# Minibinder mutations against a soluble P-type ATPase

The target is a soluble P-type ATPase from Negativicutes, possibly a single domain of the protein.

Target sequence: MISVQLPNGRQYEFRHVVFDYDGTLAEEGRMSDEARQLLAELAAKTHVAVITADTFGLAHQELAAVPEVELIILAAGQDGTEKARCIQEWGAEHTVVVGNGVNDQPMFFIAGLKICVLGPEGASTGVLAAANIVVRSPADAIRLLLNSKRLIAILRT

Starting 74-residue minibinder: RRFRYRYLFEGPDGVTYSLPFDARGDYELPPLPAPGASRAERARAERKLRAARRDPAFQRLLRRMIRDFLEAVR

Here is the predicted structure of the unmutated complex.
């Protein structure tokens, strides 16, 4: 669980972190070793899931060394509303979402904390507008989630 | 029970399913509440899920989907 206590007394408790894969965790289907190692550290502290439409198993290969991460496979014809349904079942207000694309927007509209990765594959303006936080890499997103002092600094009023 | 994998897919009945499963091929179909659904819509979705759990053809489809995935990533 990730706990954040703001100086004004407001408290957040996040039990779930959901990453989109392509354009968020991955560039051209590949993850950096740093992002993978940080993701493993995060998965030791809380529930971590990765959503992919990858039918060739590249996300599975890239996450083989991180078996603690739940892999959510989005079958053909499913869209971002099905991503949002998934986190609604877990408790959207206790969920952090990390994404970049138009199909992440439904999750961003309901999640408790929304992190946009504005990386080499870009981000939709809808995700940017809905985000609480924008980072340049997936590693930076994970470092924020591992360091509550940085989260407090960004979120405080 | 913690599952490593989850399929999100549309079944033959037009309903979207969330199918958690593990590396052994064990799976479970939890209720699928629609976001913002009325109480009546949730009850209807629950009845459809209950019927799908009893359908042998649907159960074979689920086992095939899981097997094909686990073989592809082996």

The site centers on the target strand from E70 to L74, with H60 and L63 in a helix on one side and the helix containing E82 to W90 on the other. The binder's first strand pairs with this target strand through backbone hydrogen bonds. All structures and binding effects here are computed, and none has been tested by experiment. Every mutation is in the binder.

## Trial 1: R4K + R6E

As a result of R4K + R6E, predicted affinity decreases. Both positions lie in the binder's first strand. K4, like the arginine, hydrogen-bonds to the target backbone. E6 keeps the strand pairing but replaces a salt bridge to target E70 with a nearby like charge. That repulsion is the likelier cause, though the mutations are not separated, and neither is kept.

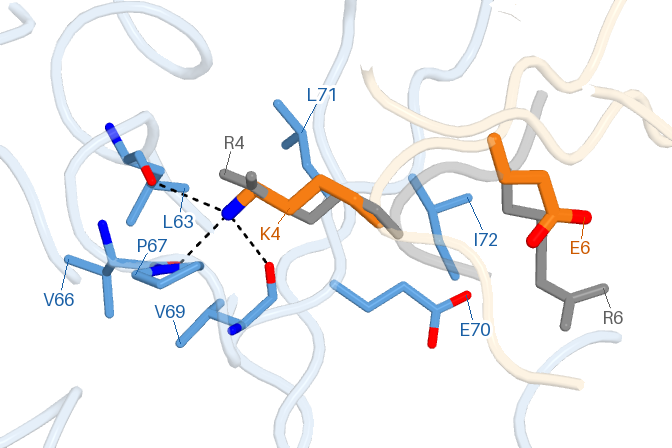
R4K + R6E near target L63, P67, E70 and I72, with old side chains gray, new ones orange and target residues blue. Only one of the repeated predictions is pictured each time, with dashes for its possible hydrogen bonds; the description keeps to bonds found in a majority of the models.

## Trial 2: F3Y + T16H

The F3Y + T16H change seems to help predicted binding. Loop position 3 only grazes target E70 with either ring. In the binder's second strand, T16 simply rests against target E82, whereas H16 hydrogen-bonds to it and also reaches target R85. A polar ring plausibly suits this charged helix face, although its effect is not isolated. Both mutations carry forward.

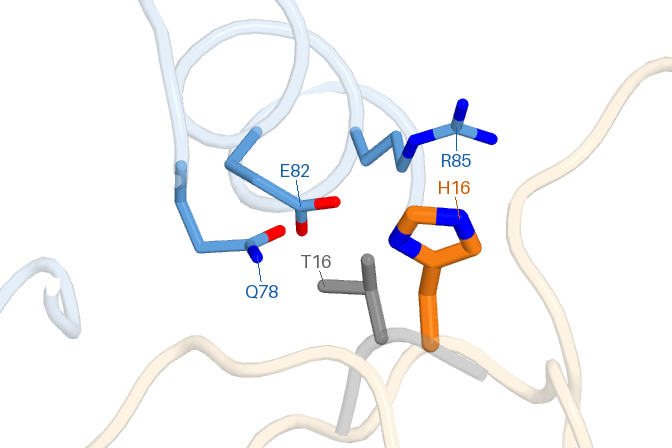
T16H beside target Q78, E82 and R85.

## Trial 3: S18G + P35V

With S18G + P35V, binding is expected to increase relative to the best design so far. G18 gives up only a faint contact with target E89. In the binder's loop, P35 touches target Q88, while V35 extends to A84 and I110 as well, suggesting that a branched hydrophobic side chain fits this patch. Binder L32 also gains packing and a backbone hydrogen bond with target R85. The pair is kept.

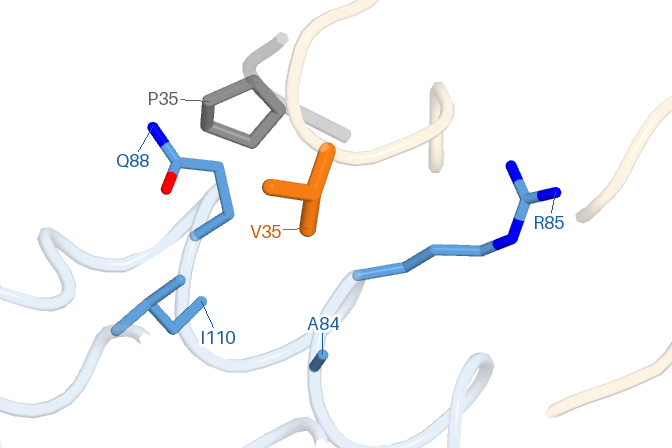
P35V with target A84, R85, Q88 and I110, the old binder overlaid on the new pose.

## Trial 4: R4Y + Y5W + V35H

Carrying R4Y + Y5W + V35H, the binder is predicted to fall far short of the best design so far. It cannot be placed reliably, so its new contacts are unknown. The mutations remove the arginine that bonds to the target backbone, the tyrosine that bonds to target H60, and the valine against target I110. Any of these could matter, and the variant is dropped.

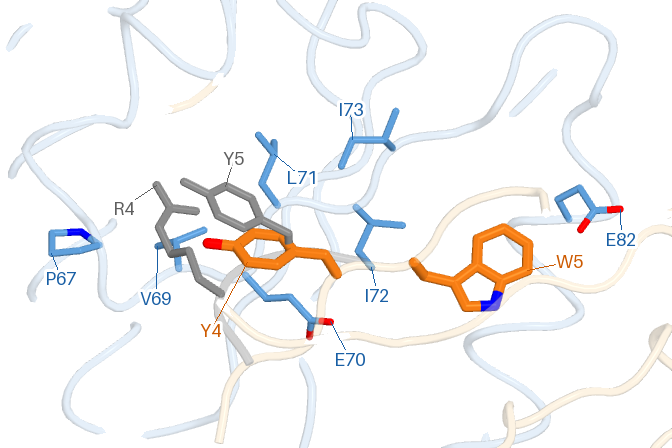
R4Y + Y5W overlaid on the earlier pose, near target P67, V69, E70 and L71.

## Trial 5: Y7F + V15A

After Y7F + V15A, predicted affinity holds. F7 lies against target I73 just as Y7 does, so the hydroxyl appears dispensable. Binder position 15 has no lasting target contact in either form. The best design so far is unchanged.

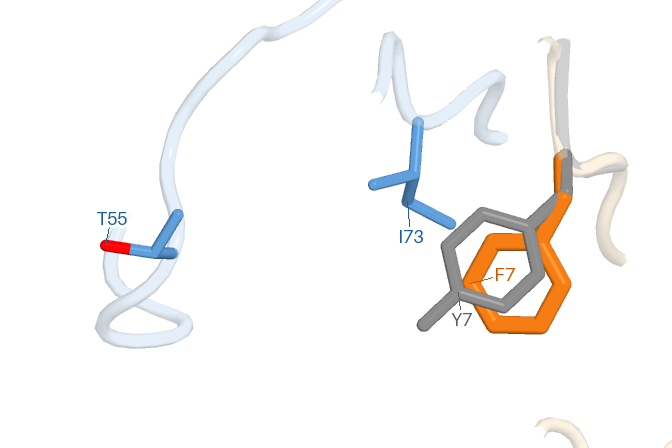
Y7F beside target T55 and I73.

## Trial 6: R6F + F69S

The R6F + F69S change seems to hurt predicted binding badly, and no dependable pose emerges. Phenylalanine cannot reproduce the salt bridge from binder R6 to target E70. In the binder's second helix, serine removes the ring that covers target T55 and I73. Either loss could contribute, and both mutations are discarded.

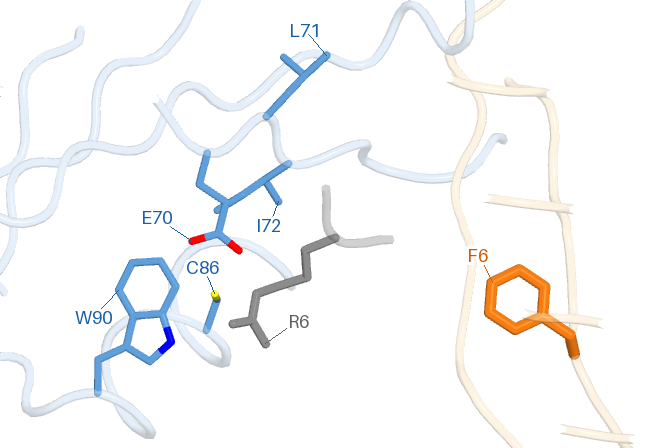
R6F overlaid on the earlier pose, with target E70, I72 and W90.

## Trial 7: Y7I + H16A

Once Y7I + H16A is introduced, binding is expected to drop far below that of the best design so far. I7 only brushes target I73, where the aromatic ring sits firmly. A16 still touches target R85 but loses the histidine's hydrogen bonds to E82 and R85. Binder L32 also loses its hold on target R85 and C86. Strand and helix contacts thin together, so the cost cannot be apportioned. Neither mutation stays.

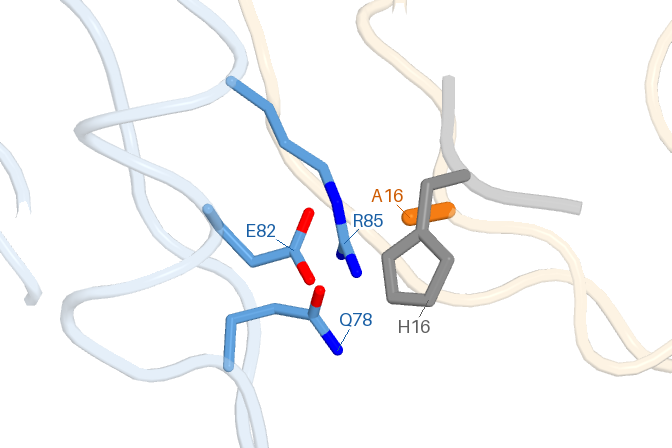
H16A facing target Q78, E82 and R85.

## Trial 8: H16S + K48A + V73T

The binder with H16S + K48A + V73T is predicted to bind far less well than the best design so far. S16 hardly reaches target E82 and loses the histidine's hydrogen bonds. Binder position 48 stays clear of the target, and binder T73 retains the valine's contact with target H60. Together with H16A, this suggests that position 16 needs reach as well as polarity. The variant is set aside.

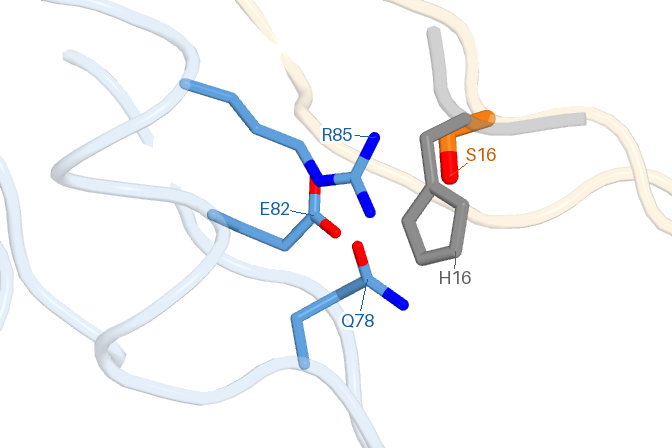
H16S facing target Q78, E82 and R85.

## Trial 9: Y5S + P33I

As a result of Y5S + P33I, predicted affinity falls steeply, and the binder's position becomes uncertain. Serine is probably too short to replace binder Y5 against target H60 and L71. Isoleucine replaces a proline that touches target E89 and may stiffen the binder's loop. Neither is adopted.

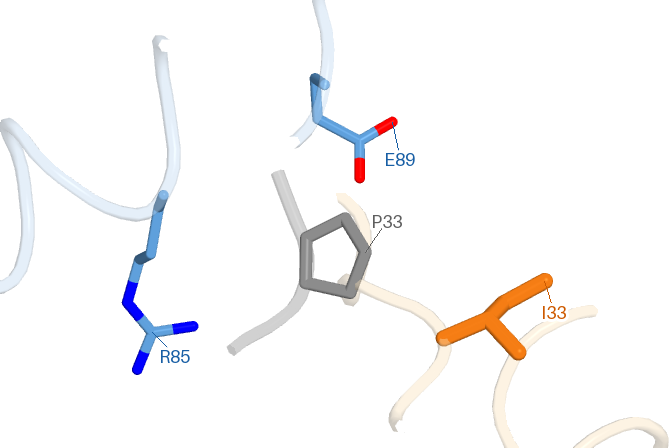
P33I overlaid on the earlier pose, near target R85 and E89.

## Trial 10: Y5F + R6L

The Y5F + R6L change appears to hurt predicted binding greatly, leaving no trustworthy placement. Each mutation keeps hydrophobic bulk but removes a polar group: the hydroxyl that can bond to target H60, and the charge that pairs with target E70. Bulk alone seems insufficient at one or both positions, and the pair is dropped.

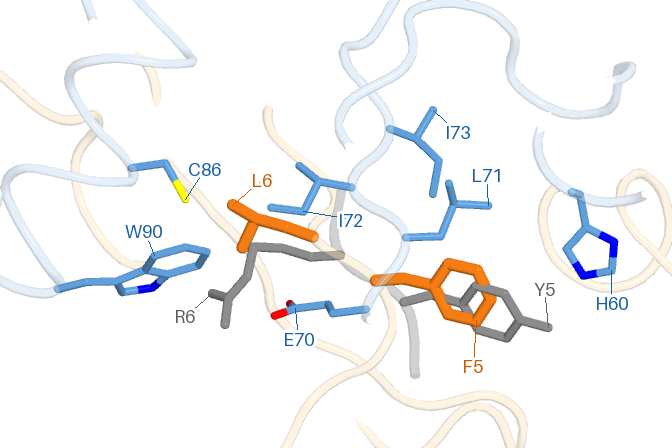
Y5F + R6L overlaid on the earlier pose, with target H60, E70, L71 and I72.

## Trial 11: P31Y + V35E

With P31Y + V35E, binding is expected to decrease sharply from the best design so far. The modeled pose is unreliable. Glutamate would bring a charge to the largely nonpolar patch at target A84 and I110. Binder P31 makes only glancing contact with target E89, though replacing it could alter the binder's shape. Neither mutation is retained.

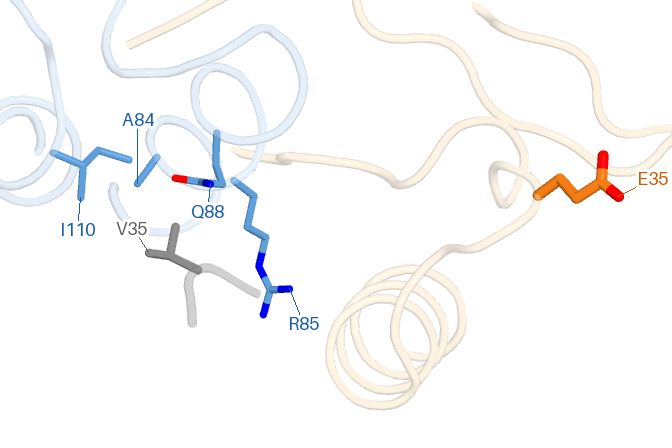
V35E overlaid on the earlier pose, among target A84, R85, Q88 and I110.

## Trial 12: Y5T + P31R

Carrying Y5T + P31R, the binder greatly underperforms the best design so far in predicted binding, with no well-defined pose. Threonine offers a hydroxyl but lacks the ring and reach that binder Y5 uses against target H60 and L71. Arginine at position 31, near target E89, does not rescue the variant and may add its own cost. Both are discarded.

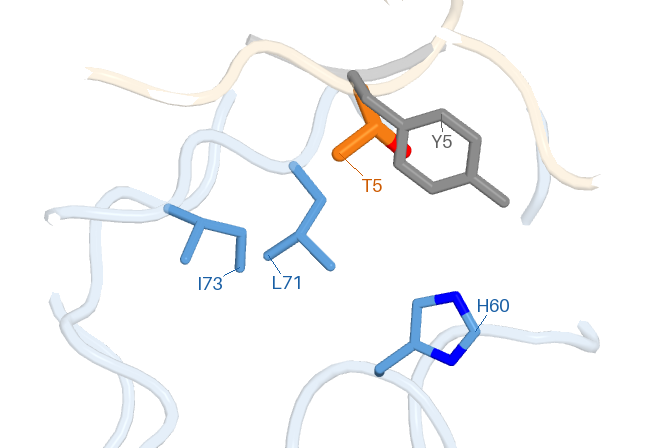
Y5T beside target H60, L71 and I73.

## Trial 13: R6V + Y7W + A34F

After R6V + Y7W + A34F, predicted affinity decreases greatly, and the complex cannot be modeled with confidence. Valine forfeits the salt bridge to target E70. Tryptophan and phenylalanine add bulk near target I73 and R85, respectively, so crowding is also possible. None carries forward.

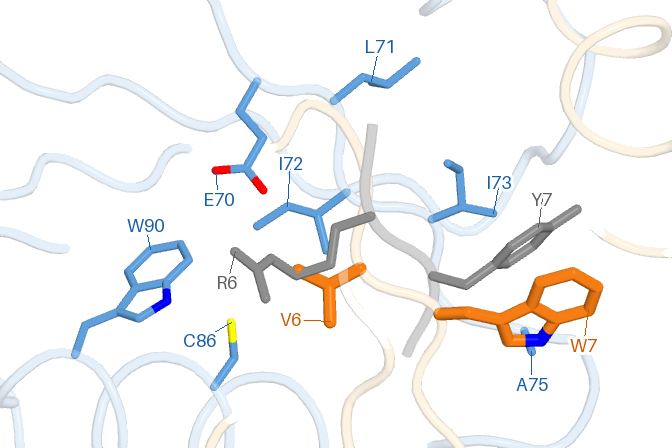
R6V + Y7W overlaid on the earlier pose, along target E70 to I73 and W90.

## Trial 14: R4Q + F9Y

The R4Q + F9Y change seems very harmful to predicted binding, again without a reliable pose. Binder R4 hydrogen-bonds to the backbone of target L63, P67 and V69, which the shorter, neutral glutamine may not manage. Binder F9 only skims target A75, Q78 and E82, but its mutation could also contribute. The variant is dropped.

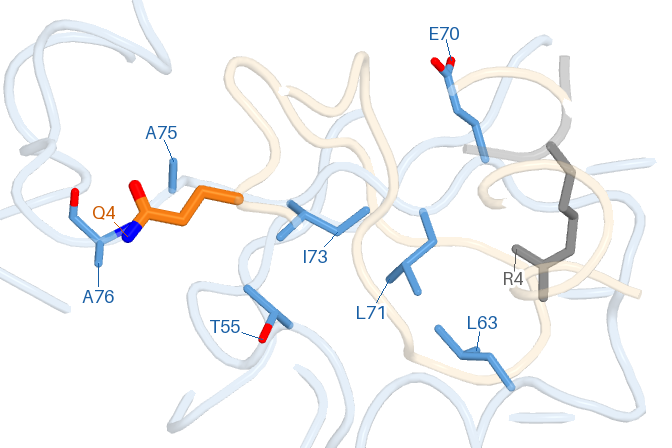
R4Q overlaid on the earlier pose, with target L63, E70, L71 and I73.

## Trial 15: Y7F + V15A + P30Q

Once Y7F + V15A + P30Q is introduced, binding is expected to increase relative to the best design so far. F7 keeps the contact with target I73, while binder positions 15 and 30 make no persistent target contact. Since Y7F + V15A alone is neutral in trial 5, the gain points to P30Q in this background, though the contacts do not explain it. All three are kept.

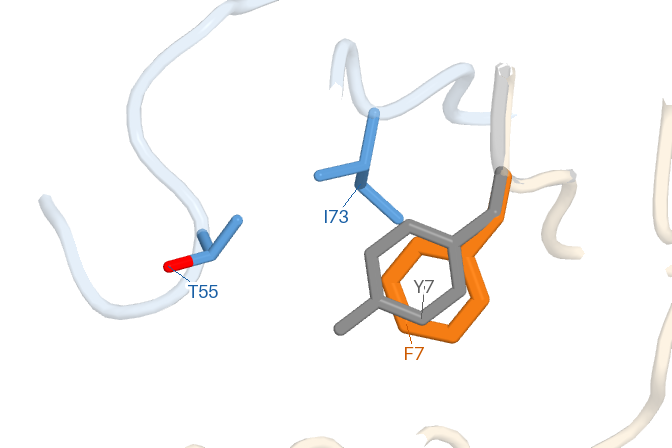
Y7F next to target T55 and I73.

## Trial 16: R6Y + F21L

The binder with R6Y + F21L is predicted to bind far more weakly than the best design so far. Its pose shifts: Y6 pairs with target V134, abandoning the arginine's contacts with target E70 to I73 and W90. Binder position 21 is off the interface before and after, so any effect there is probably indirect. Neither mutation stays.

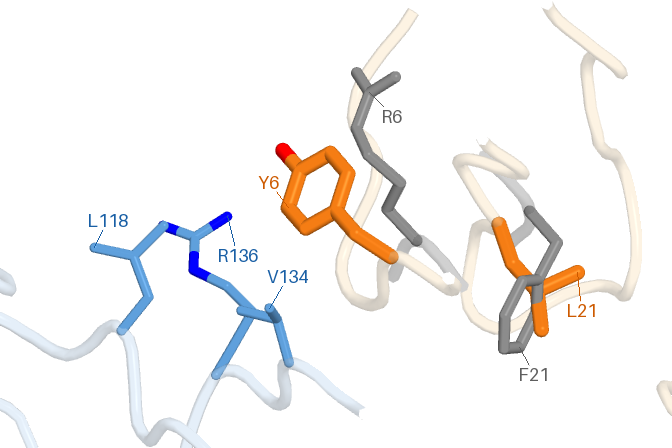
R6Y + F21L with target L118, V134 and R136, the old binder overlaid on the new pose.

## Trial 17: R6M + A34Y

As a result of R6M + A34Y, predicted affinity decreases. M6 preserves the backbone pairing with target L71 and I73 but loses the E70 salt bridge and the packing against I72 and W90. Y34 merely grazes target R85 and lacks the alanine's backbone hydrogen bond to target Q88. Both losses may count, and the pair is not kept.

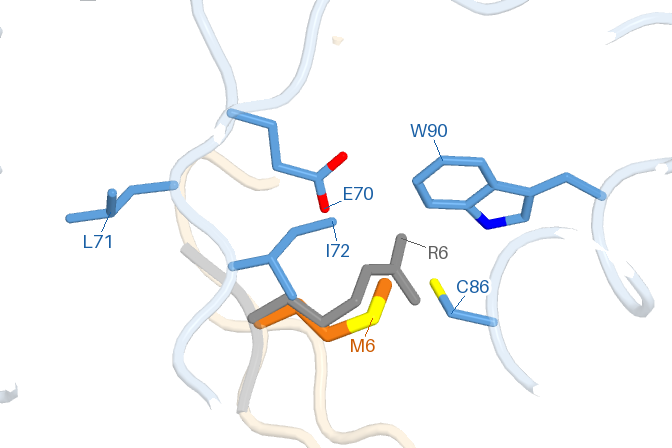
R6M among target E70, I72, C86 and W90.

## What this target favors in a binder

The best design overall comes from trial 15 and carries F3Y + Y7F + V15A + T16H + S18G + P30Q + P35V. It has a confidently modeled interface and is predicted to bind far better than the starting design.

Final sequence: RRYRYRFLFEGPDGAHYGLPFDARGDYELQPLPAVGASRAERARAERKLRAARRDPAFQRLLRRMIRDFLEAVR

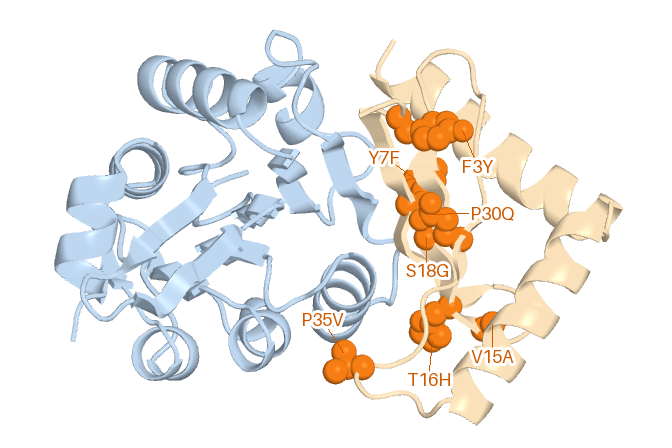
The final complex, with the target pale blue, the binder pale orange and side chains that differ from the start as orange spheres.

The predictions favor a binder strand, positions 4 to 8, paired with target L71 to A75. Along it, they favor R4 for bonding to the target backbone, Y5 for target H60 and L71, and R6 for target E70, I72 and W90. Position 7 accepts phenylalanine or tyrosine against target I73, and L8 provides hydrophobic contact with target I72 and L74.

Beyond the strand, the models favor a polar ring at binder position 16 for target E82 and R85, and a compact hydrophobic residue at 35 for target A84 and I110. Binder residues 32 to 36 follow the target helix, binder R42 pairs with target E89, and binder F69 covers target T55 and I73.

The predictions argue against replacing binder R4, Y5 or R6, shortening H16, or putting polar or charged side chains at 35. These mutations are always tested alongside others, so each individual preference remains an inference.